Interviewer: The target is the PTS glucose transporter subunit IIABC from Lactobacillaceae.

Target sequence: MGLFSRKNKQENLFAPIDGQLIPLDQVKDDVFSKKMMGDGFAVEPNDGTVVSPVEGTVSSVFPTKHAMMIESKEGLEIMLHLGLDTVELNGEPFDVTVKEGQSLTAGQQIASMDLDKITQSNKETTVIVIVSNMDKVKSLSDVRQKNVSAGDVVQTAEIQK

Starting minibinder: RRAEIREWLRAIARTNDPAIREALEERFLREFDFSDPEERAIRRRFAELGQFPGNLRKRRRLARAIERLVLQ

Computed backbone of the complex, before any changes:
Amino acid sequence: MGLFSRKNKQENLFAPIDGQLIPLDQVKDDVFSKKMMGDGFAVEPNDGTVVSPVEGTVSSVFPTKHAMMIESKEGLEIMLHLGLDTVELNGEPFDVTVKEGQSLTAGQQIASMDLDKITQSNKETTVIVIVSNMDKVKSLSDVRQKNVSAGDVVQTAEIQK
Amino acid sequence: RRAEIREWLRAIARTNDPAIREALEERFLREFDFSDPEERAIRRRFAELGQFPGNLRKRRRLARAIERLVLQ
Repeated sequence: MGLFSRKNKQENLFAPIDGQLIPLDQVKDDVFSKKMMGDGFAVEPNDGTVVSPVEGTVSSVFPTKHAMMIESKEGLEIMLHLGLDTVELNGEPFDVTVKEGQSLTAGQQIASMDLDKITQSNKETTVIVIVSNMDKVKSLSDVRQKNVSAGDVVQTAEIQK
Repeated sequence: RRAEIREWLRAIARTNDPAIREALEERFLREFDFSDPEERAIRRRFAELGQFPGNLRKRRRLARAIERLVLQ
């Protein structure tokens, strides 16, 4: 195994959905792409099955089901945001199968998105994962555009001591 | 500093998405190191702002009141 060392802890972030991984600065919404919400990544989905991007606990699910907050095992505050401007759809495209306080394993199915319903409403289906408490993060690994499957490791956070 | 604060407050006032609004509000308070009384006053106005999701004019008015409070 390894030596007992006091290195910075690391935590993996996983693709929440099948599709094309993109860097956050390519998201078509300035508050995300300018990292005002925090840093992270996005996936342009090709399937509607949503899995947990992290090991942790559900902190909240918004009433419109388009977003939820997860506290990671290492104390990161994670926002999972399903699509852009999708709050306006009043939950119609979304089915969330987890609730506040529920423990999650990475890659566990937690929701579904009706991609056709979202695109027929002239909205982007982009799925966004944000670490909102970046003061707890020393670094995030770079994200490059590539095809991913739900549950793939796509980013690693180095945790600030 | 002044231009950044304005950008944040405009983004907070503009969004109809409470997930985005709440996250921006918390990030705003972390980004700018306000005193405890200032933070309490700002949080009170954010709570007021959140009560008017369909009223962009009122949200913008409340955001400008916060701007005046913190940029004096």

Designer: Every structure and outcome here comes from computational prediction, and none from measurement.

Interviewer: What does D17Y do to the starting binder?

Designer: The modelled interface deteriorates sharply. Binder loop residue D17 hydrogen-bonds to target H66 and H81. Tyrosine lies against target F62, H66 and V87 but makes neither bond, which suggests the histidines favor a compact carboxylate over a bulky ring.

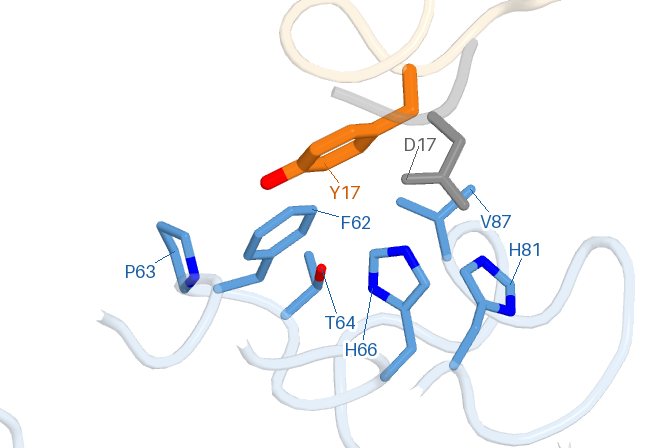
D17Y beside target F62, H66, H81 and V87, with the old side chain gray, the new one orange and target residues blue. These views use one predicted model apiece and draw its polar contacts as dashes; the text counts only contacts that most of the models share.

Interviewer: What about A11I, in the first helix?

Designer: It is predicted to be tolerated. Both side chains touch target M36, and the extra bulk finds no new partner. The parent, meaning the best design so far, keeps alanine.

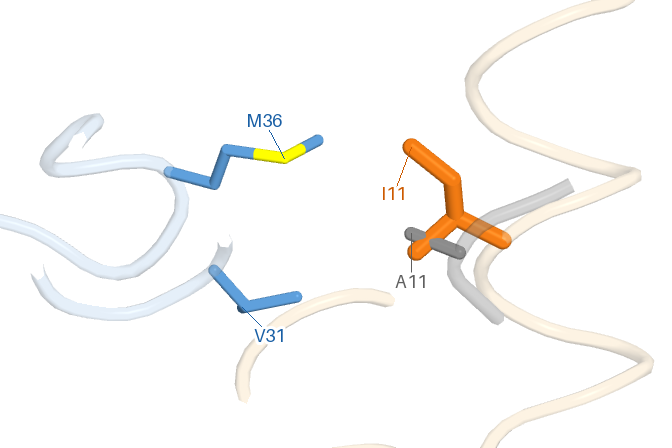
A11I near target V31 and M36.

Interviewer: And R30S, in the second helix?

Designer: Predicted binding is about the same. Serine gives up arginine's salt bridge to target E77 and makes no lasting contact, so that bridge seems dispensable here.

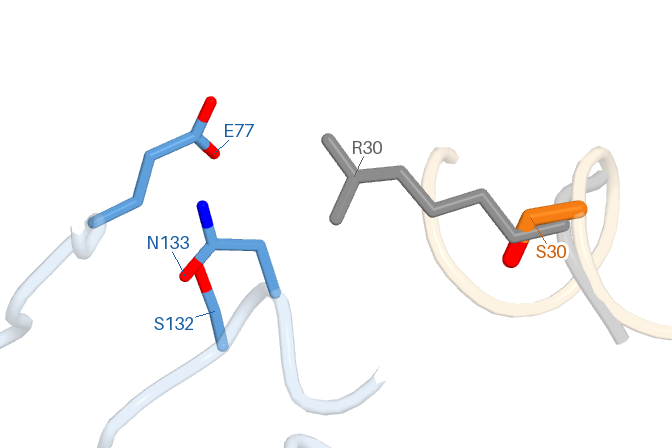
R30S with target E77, S132 and N133.

Interviewer: How does I20M fare, in the same helix?

Designer: It is expected to make little difference. Isoleucine sits against target V31, F32 and M37, while methionine trades V31 for F62 and M79, so either can cover this hydrophobic patch. Nearby, binder N16 gains a hydrogen bond to target E88, but binder D17 loses its bond to target H81.

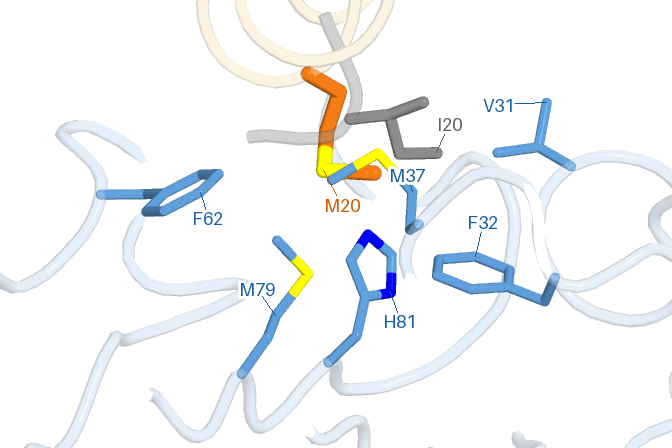
I20M among target V31, F32, M37, F62 and M79.

Interviewer: And A23S, one turn along?

Designer: The modelled interface holds level. Serine is nearly as small as alanine and still touches target M37. Binder R27 gains contact with target M36 and a hydrogen bond to the target's S132 backbone, without evident benefit.

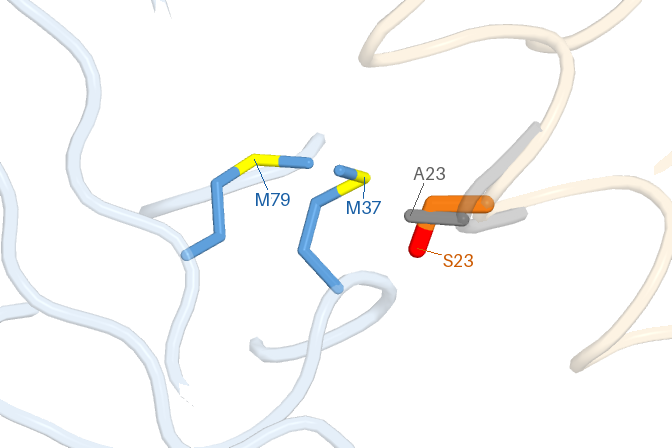
A23S beside target M37 and M79.

Interviewer: What happens with R27G?

Designer: It is predicted to strengthen binding, and this variant becomes the parent. In the second helix, arginine hydrogen-bonds to the target's M36 backbone and leans on target M37, whereas glycine only grazes M36. Those lost contacts don't explain the gain, though a long, charged side chain may be awkward to fit beside the methionines.

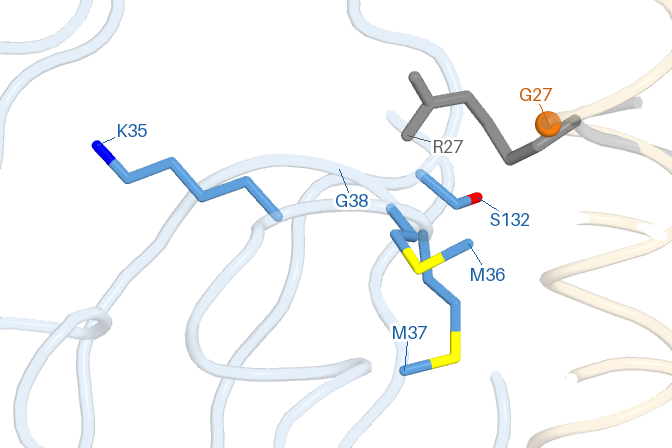
R27G with target M36, M37 and S132.

Interviewer: What comes of E7K+E22D?

Designer: Predicted binding is weaker. In the binder's first helix, E7 forms a salt bridge with target K34; lysine reverses the charge and merely brushes target M36. In the second, E22 rests on target F62, which the shorter aspartate hardly reaches. Either loss could be responsible.

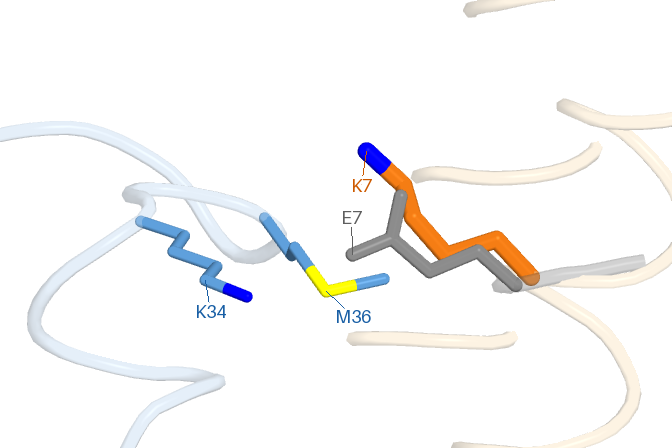
E7K near target K34 and M36.

Interviewer: And R30D?

Designer: It is expected to hurt. In this parent, binder R30 hydrogen-bonds to the target's S132 backbone and touches target N133, and aspartate does neither. Since serine is tolerated in the earlier parent, the trouble may be negative charge near target E77 and D135, or greater reliance on binder R30 after R27G.

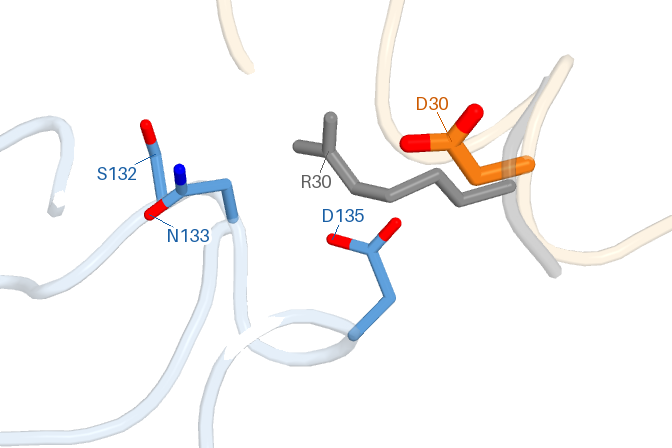
R30D with target S132, N133 and D135.

Interviewer: How about N16S+A23R?

Designer: The modelled interface deteriorates. Binder loop position 16 only skims target V87 either way, and position 23 still touches target M37. However, binder P18 and E22 lose contact with target F62, and binder R30 loses its hydrogen bond. The new arginine may crowd the interface, but neither substitution is isolated.

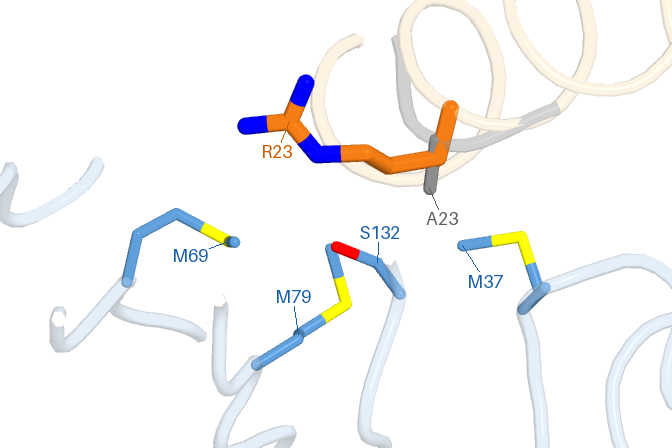
A23R among target M37, M69, M79 and S132.

Interviewer: What does I20V do?

Designer: It is predicted to weaken binding. The binder shifts, and valine meets target N90 in place of F32 and M37, while binder E22 leaves target F62. Perhaps the shorter side chain anchors this particular parent less securely.

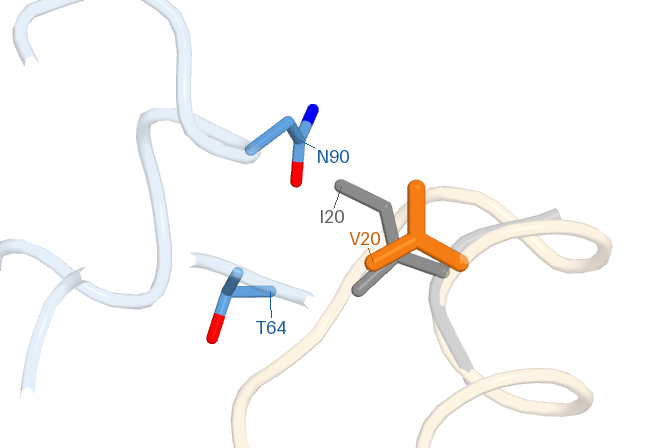
I20V near target T64 and N90, with the old binder laid onto the new pose.

Interviewer: And W8Y+R14E, both in the first helix?

Designer: The modelled interface improves, and both pass into the new parent. Tyrosine keeps tryptophan's contact with target M36 and adds a hydrogen bond to its backbone, plausibly through the hydroxyl. Binder position 14 has no stable contact before or after. Elsewhere, binder E7, N16 and A23 gain contacts with target M36, E88 and M79, respectively. Tyrosine offers a visible explanation, but the charge reversal could also contribute, so the credit belongs to the pair.

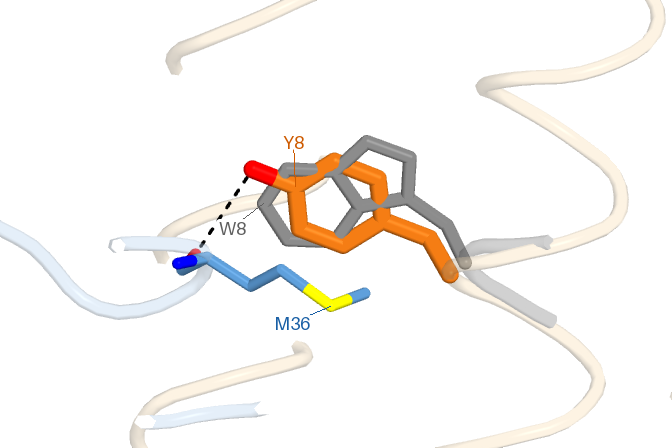
W8Y beside target M36.

Interviewer: What about F52H?

Designer: Predicted binding is essentially unchanged. Neither ring at this binder loop position engages the target, and a new salt bridge from binder R30 to target E77 brings no clear advantage.

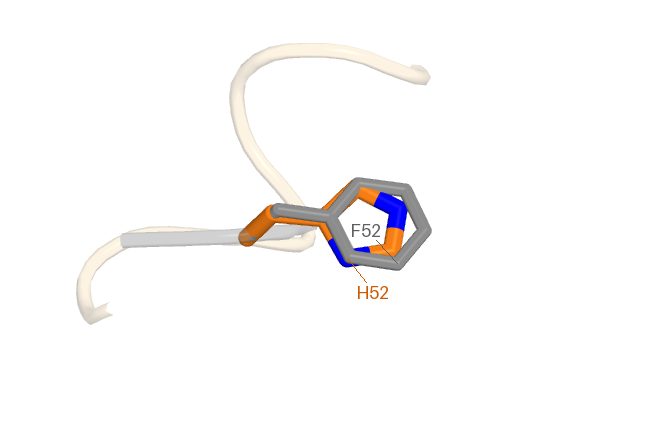
F52H, with no target residue close enough to draw.

Interviewer: And D33G?

Designer: It is predicted to be neutral. This binder loop residue has no lasting target contact in either form, which probably explains why its charge can go.

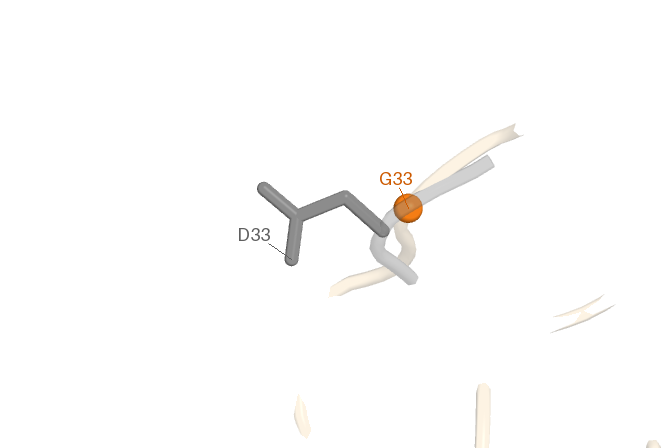
D33G, with no target residue within drawing range.

Interviewer: How does I20V+L62T fare?

Designer: The pair is predicted to be tolerated. This time valine keeps isoleucine's contacts with target F32 and M37, while binder position 62, in the fourth helix, stays out of the interface. Binder N16 and R30 lose their links to target E88 and D135 at little apparent cost.

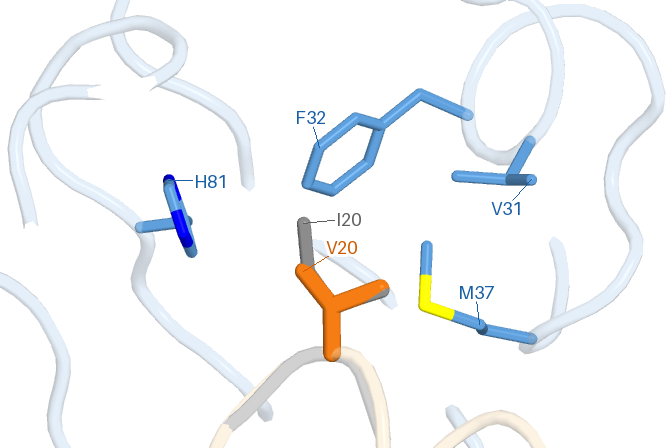
I20V among target V31, F32, M37 and H81.

Interviewer: And I20V+A65R?

Designer: The modelled interface is about as good as the parent's. Valine again touches target F32 and M37, and binder position 65, in the fourth helix, engages nothing on the target. The W8Y+R14E parent may accommodate valine better than its predecessor, though the accompanying substitutions leave that uncertain. Neither valine pair is carried forward.

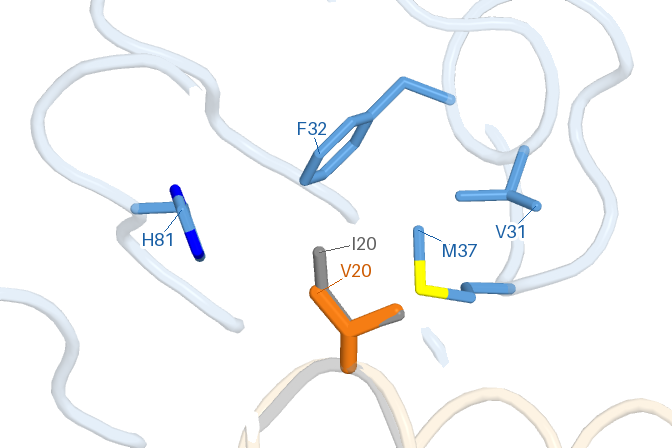
I20V beside target V31, F32, M37 and H81.

Interviewer: What happens with N16R+L24F?

Designer: Predicted binding is much weaker. Arginine replaces asparagine's hydrogen bond to target E88 with a salt bridge, and phenylalanine, in the second helix, keeps leucine's contacts with target V31, M36 and M37. Those contacts don't explain so large a drop. Binder A23 does lose target M79, so the rigid ring may lift the helix, but either substitution could be at fault.

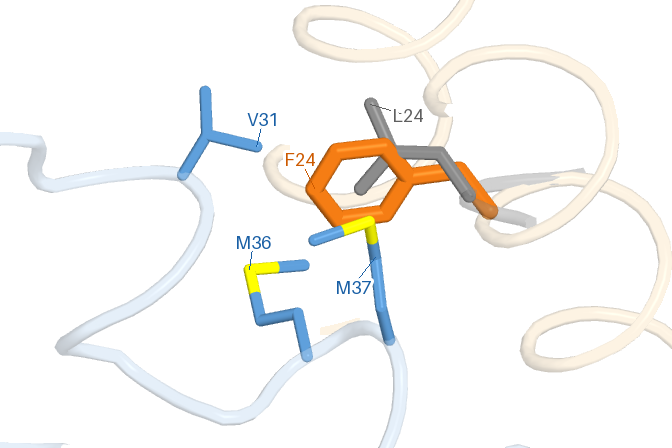
L24F with target V31, M36 and M37.

Interviewer: What about I20M+R30D?

Designer: It is predicted to be very damaging. Methionine keeps target F32 and M37 and adds V31, but aspartate loses arginine's contact with target N133 and its salt bridge to target D135. Binder N16 and A23 also lose target E88 and M79. The earlier single substitutions point toward R30D, possibly through charge repulsion, although their parents differ from this one.

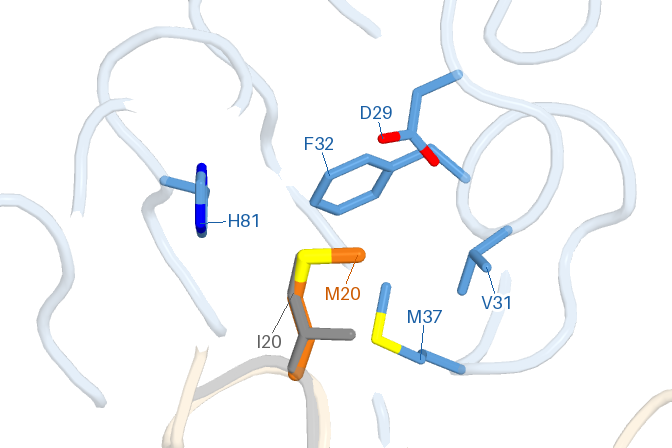
I20M near target V31, F32, M37 and H81.

Interviewer: And E22K+L24Q?

Designer: It is expected to hurt greatly. In the parent, binder E22 rests on target F62, and binder L24 nestles among target V31, M36 and M37. The variant cannot be placed reliably on the target, so its contacts are unknown. Burying a polar amide in that hydrophobic patch could be costly, as could the charge reversal.

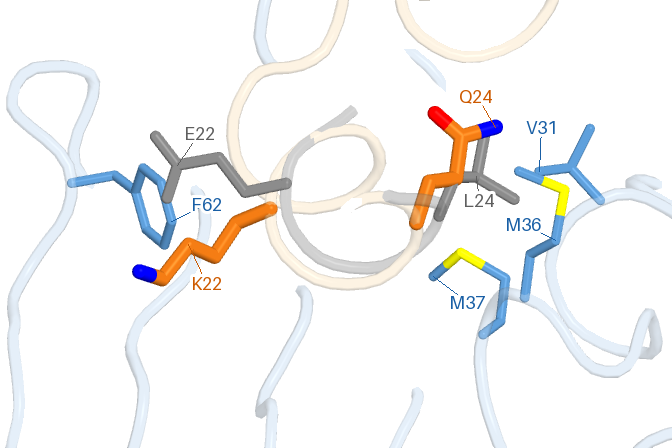
E22K+L24Q with target V31, M36, M37 and F62.

Interviewer: Which design comes out best overall?

Designer: The one carrying W8Y+R14E+R27G. Its predicted binding is much stronger than the starting binder's, and its interface is modelled with confidence.

Final sequence: RRAEIREYLRAIAETNDPAIREALEEGFLREFDFSDPEERAIRRRFAELGQFPGNLRKRRRLARAIERLVLQ

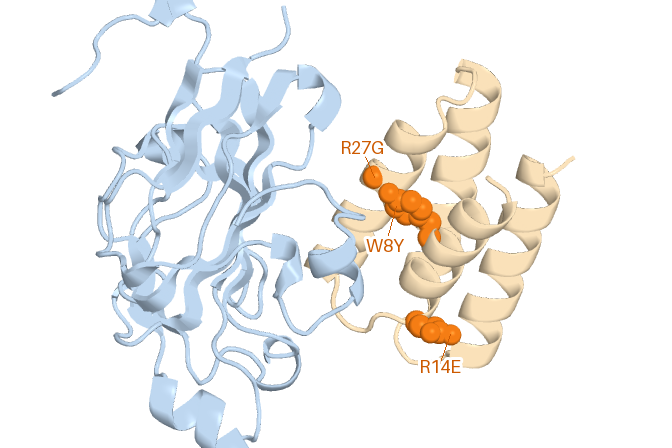
The whole final complex, with the target pale blue, the binder pale orange and the side chains changed by W8Y+R14E+R27G as orange spheres.

Interviewer: So what does this target want from a binder?

Designer: The predictions favor hydrophobic cover for target V31, F32, M36 and M37, supplied largely by binder I20 and L24. Binder position 20 accepts methionine or valine in some settings, though isoleucine is the safer choice. Small residues suit binder positions 23 and 27, with glycine preferred to arginine at 27, while binder P18, A19 and E22 cover target F62.

Around that core, they favor binder D17 against target H66 and H81, binder E7 opposite target K34, and binder R30 near target N133 and D135. Binder Y8 bonds to the target's M36 backbone, though its predicted benefit is seen only alongside R14E.

They argue against tyrosine at binder position 17 and aspartate at 30. E7K+E22D, N16S+A23R, N16R+L24F and E22K+L24Q are also disfavored as pairs, which suggests caution with charge reversals at the rim and with bulky or strongly polar replacements in the core.